Q: What surface of the target does this binder cover?

A: It covers a largely hydrophobic patch of strands and adjoining loops on ammonia monooxygenase from Chromatiaceae, whose sequence here may be a single domain. The 74-residue minibinder pairs its first strand with the target's C-terminal stretch and lays its first helix on the neighboring side chains. All structures and binding outcomes here are computed predictions, not measurements.

Q: The target sequence is: MGSSVIATCSACGYQSEPLMIGGGMADFHALCAFPAYCAKGNHLLTINLFDDPCRCRTHRAVALPYNDPALVGEAGRNIVVSWNFDNRTAILTDGRYFCPACHQNTLSFADYGLMWD

The starting binder is: GWHIIYVRADNRDQLKKKVKFLARYFGIKEIEMDKDGKLKEFPAKKDGNDYLVKVDKFKDDDKLYLRIRIRKIN

Each mutant is made from the best design so far, the incumbent. What does the binder mutation V7->H do?

A: V7, in the first strand, rests against target L114. With histidine, computed binding goes down sharply, and no reliable binding pose emerges. A larger, polar ring probably fits poorly beside that leucine.

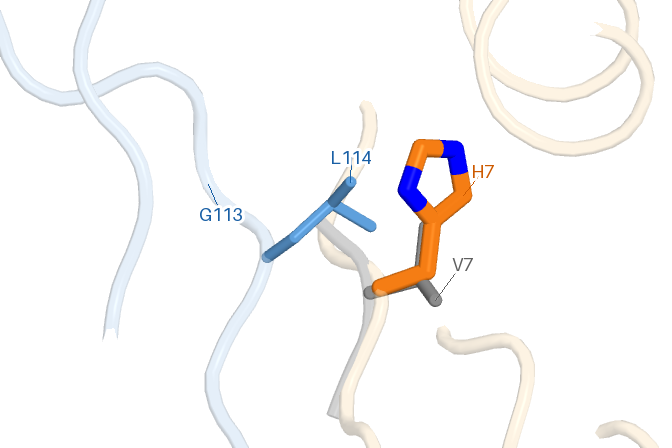
V7->H near target G113 and L114, with the old side chain gray, the new one orange and target residues blue. Dashes in these pictures mark polar contacts in a single prediction; the text counts only contacts that most of the models share.

Q: What about I5->N, in the same strand?

A: I5 touches target M25 and W116. Computed binding falls far, and the binder cannot be placed with confidence. The small, polar amide is presumably a poor partner for those two hydrophobic side chains.

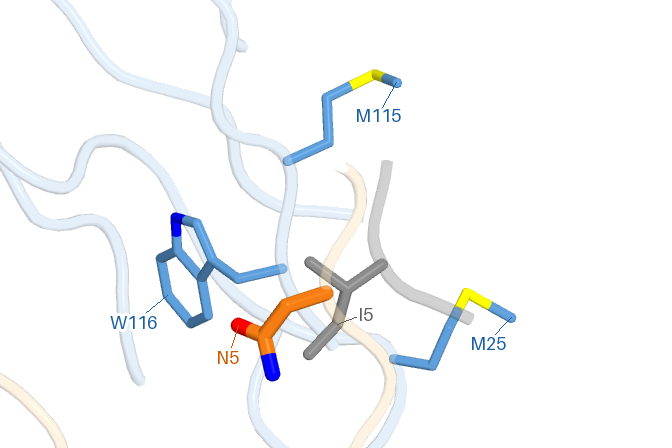
I5->N with target M25, M115 and W116.

Q: And Y65->W?

A: Y65, in the fourth strand, has no consistent contact with the target. Computed binding goes up, and this mutant becomes the incumbent. W65 lies against target M115, which its larger ring seems better able to reach.

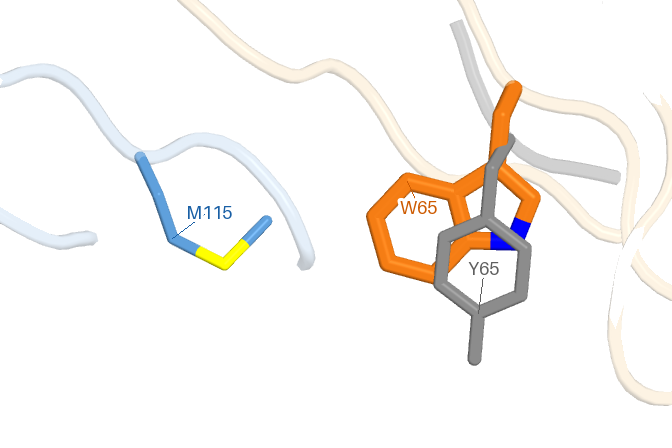
Y65->W with target M115.

Q: How does L22->V fare?

A: L22, in the first helix, only grazes target M20. Computed binding holds about level, so the incumbent stays. Valine contacts target L114 instead, perhaps trading one modest hydrophobic contact for another.

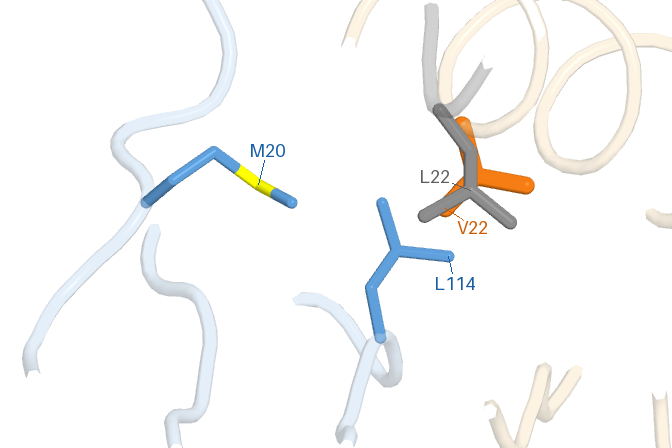
L22->V with target M20 and L114.

Q: Next door, what happens with F21->K?

A: F21 covers target P18, M20 and L114. There is a large drop in computed binding. Lysine gives up all three and hydrogen bonds to target Q15, apparently a poor substitute for covering the nonpolar patch.

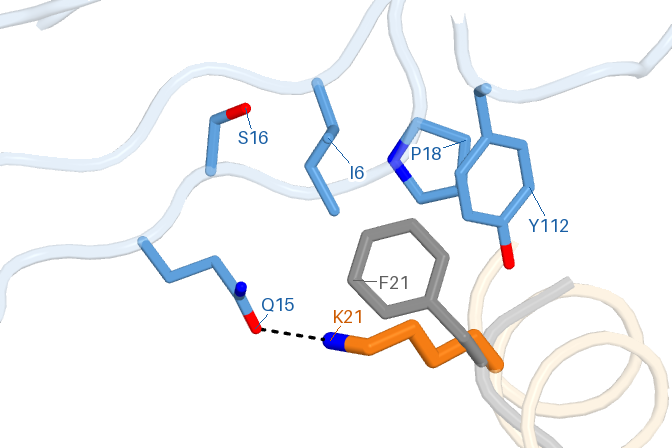
F21->K with target I6, Q15, S16, P18 and Y112, the old binder superposed on the new pose.

Q: What does K18->V do?

A: K18, also in the first helix, leans on target Y112 and hydrogen bonds to its backbone. Computed binding goes down steeply, leaving no trustworthy pose. Valine has neither lysine's reach nor its amino group, and either loss could be responsible.

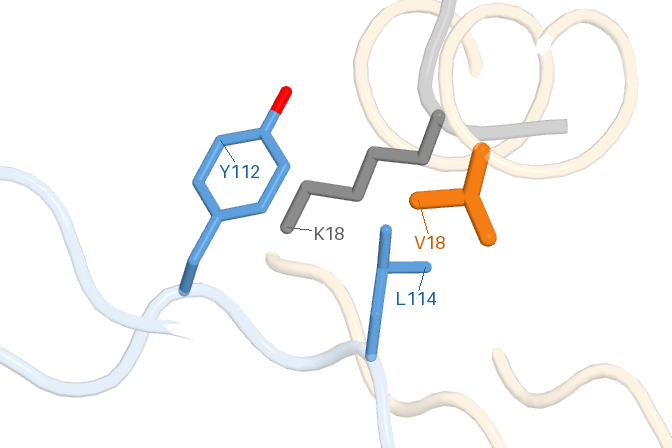
K18->V with target Y112 and L114, the mutant superposed on the earlier design's pose.

Q: Back in the first strand, what about Y6->I?

A: Y6 pairs with target M115 through a backbone hydrogen bond and also packs against it. The mutation lowers computed binding. Isoleucine keeps both interactions, but binder W65 loses touch with M115, suggesting that the tyrosine helps hold the tryptophan in place.

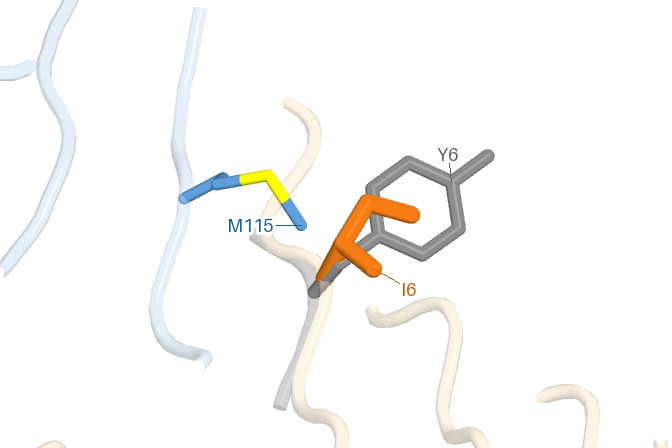
Y6->I with target M115.

Q: And F21->W?

A: This replaces the phenylalanine over target P18, M20 and L114, and computed binding goes down. Tryptophan touches the same residues, but binder F26 no longer meets target W116. The bulkier ring may nudge the helix out of position.

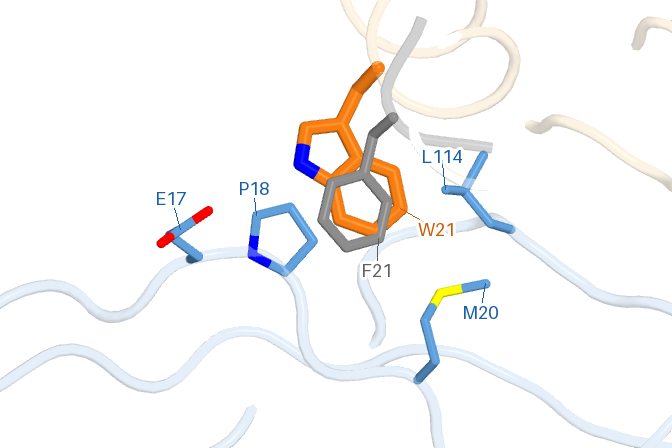
F21->W with target E17, P18, M20 and L114.

Q: What comes of R8->H?

A: R8, in the first strand, forms a salt bridge with target D111 and sits against target G113, backbone bonded to backbone. Computed binding declines. Histidine preserves the G113 contacts but offers D111 only a hydrogen bond, so the lost charge pairing is the likely cost.

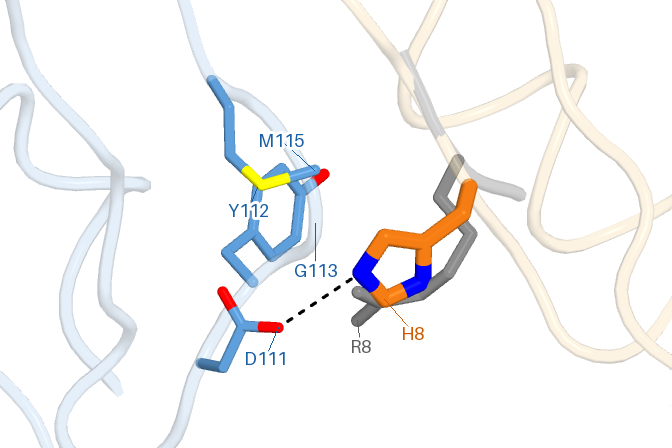
R8->H with target D111, Y112, G113 and M115.

Q: How about F21->Y?

A: The starting point is again the ring on target P18, M20 and L114. Computed binding is essentially unchanged, and F21 stays. Tyrosine keeps P18 and M20 and adds a hydrogen bond to the P18 backbone, which may offset its loss of L114.

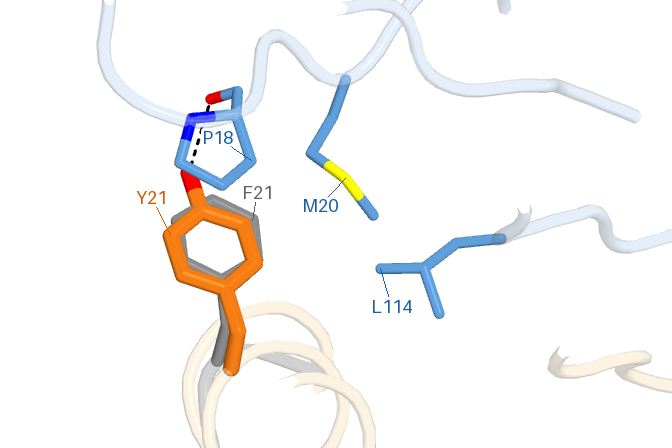
F21->Y with target P18, M20 and L114.

Q: What does V7->Y give?

A: It replaces the valine against target L114. Computed binding plunges, and the binder has no dependable placement. With histidine faring similarly, this position probably lacks room for a ring.

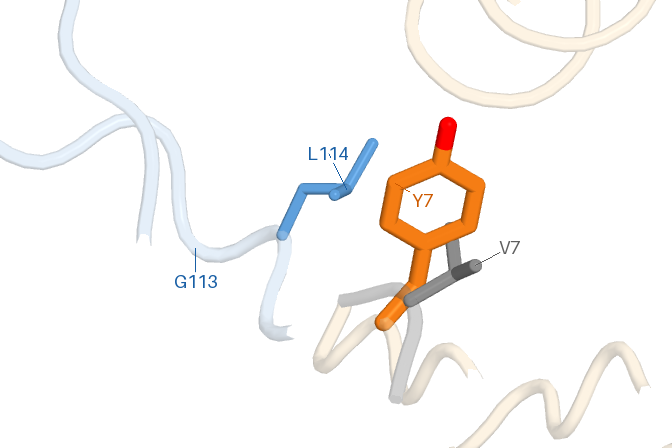
V7->Y with target G113 and L114.

Q: And I5->F?

A: I5 lies against target M25 and W116. Computed binding rises, making this mutant, which also carries W65, the incumbent. Phenylalanine keeps both partners, while binder I4 now packs against target D117 and binder K46, in the second strand, reaches M25. The ring plausibly fills the space better and settles its neighbors closer to the target.

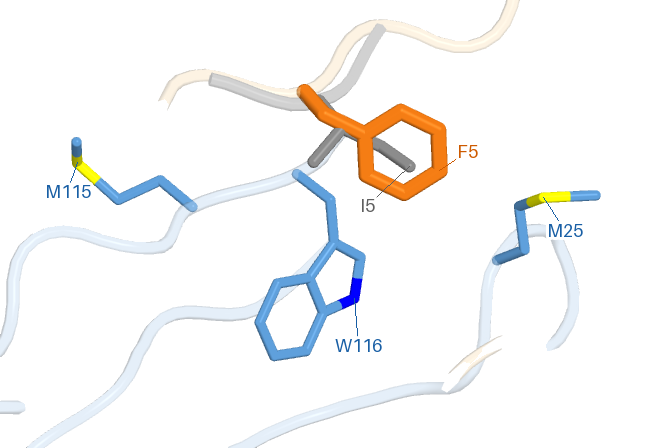
I5->F with target M25, M115 and W116.

Q: What happens with Y25->W?

A: Binder Y25, in the first helix, touches target M20. Computed binding hardly moves, and the mutation is not kept. Tryptophan reaches target W116 as well as M20, but binder F26 loses W116, and binder I4 loses its packing and a hydrogen bond with target D117. The gain and losses may cancel.

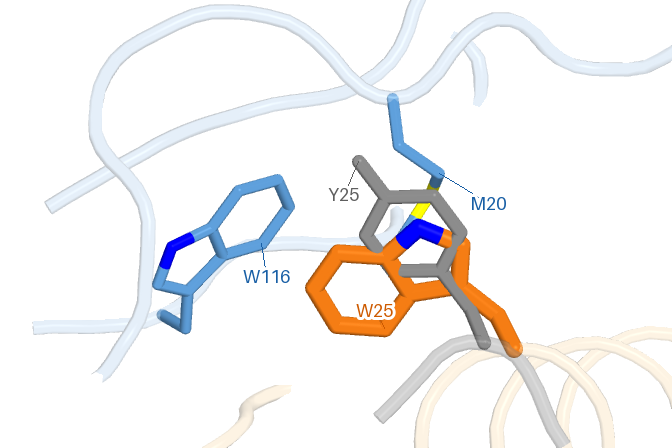
Y25->W with target M20 and W116.

Q: What about L22->F?

A: In this incumbent, L22 rests on target L114. Computed binding goes down by a wide margin. Phenylalanine finds no stable target contact, and binder I70 loses target M25, although binder H3 gains a hydrogen bond to the M25 backbone. Since valine is tolerated, excess bulk may be disturbing how the helix sits.

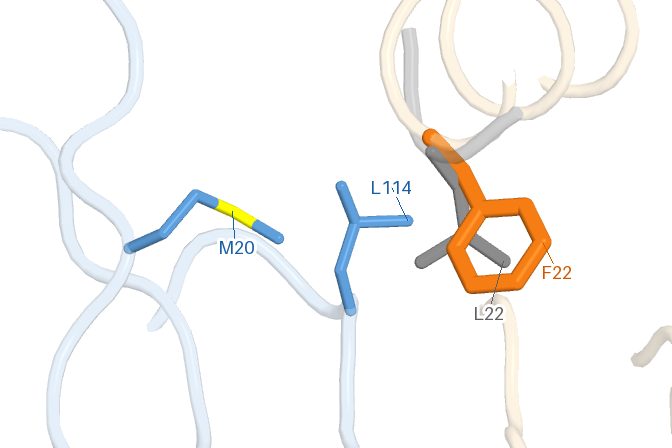
L22->F with target M20 and L114.

Q: How does F21->M turn out?

A: F21 still spans target P18, M20 and L114. Computed binding stays about the same, so the incumbent stands. Methionine touches target P18, Y112 and L114. Binder K18 gains target L114 and binder F26 gains target G24, while binder I4 loosens its hold on target D117. A flexible hydrophobic chain can apparently stand in for the ring.

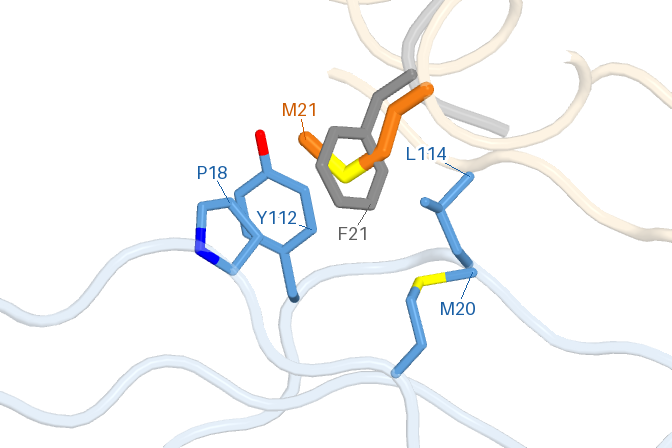
F21->M with target P18, M20, Y112 and L114.

Q: And K29->P?

A: K29 sits in a binder loop with no lasting target contact. There is little change in computed binding, and lysine is retained. Proline also stays clear of the target. Binder F26 gains target M20, binder K46 and I70 lose target M25, and binder I4 loses a hydrogen bond to target D117. These shifts do not clearly explain the level result.

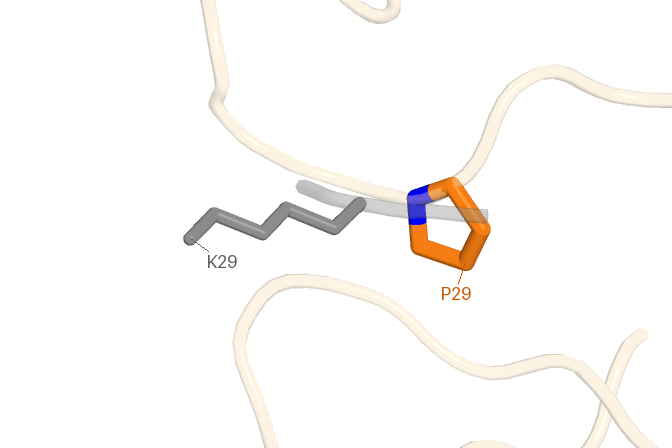
K29->P, with no target residue near enough to draw.

Q: Which design is best overall?

A: It is I5->F/Y65->W, with computed binding far above the start and a confidently predicted interface. Its sequence is: GWHIFYVRADNRDQLKKKVKFLARYFGIKEIEMDKDGKLKEFPAKKDGNDYLVKVDKFKDDDKLWLRIRIRKIN

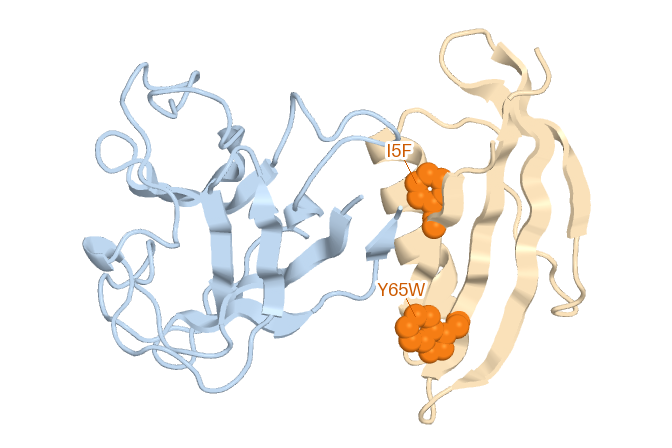
The final complex, with the target pale blue, the binder pale orange and the I5->F/Y65->W side chains as orange spheres.

Q: What does this target want from a binder?

A: The predictions favor a strand whose positions 4, 6 and 8 pair with the backbones of target D117, M115 and G113. Along it, they prefer phenylalanine at 5 against target M25 and W116, compact valine at 7 against target L114, and positively charged arginine at 8 for target D111. Tyrosine at 6 and tryptophan at 65 together cover target M115.

On the helix, they favor lysine at 18 reaching the backbone of target Y112, and phenylalanine, tyrosine or methionine at 21 over the patch around target P18. Position 22 suits an aliphatic residue such as leucine or valine, and aromatics at 25 and 26 cover target M20, M25 and W116. The changes to avoid, by these predictions, are asparagine at 5, rings at 7 or 22, lysine or tryptophan at 21, isoleucine at 6, and shorter, uncharged replacements at 8 or 18.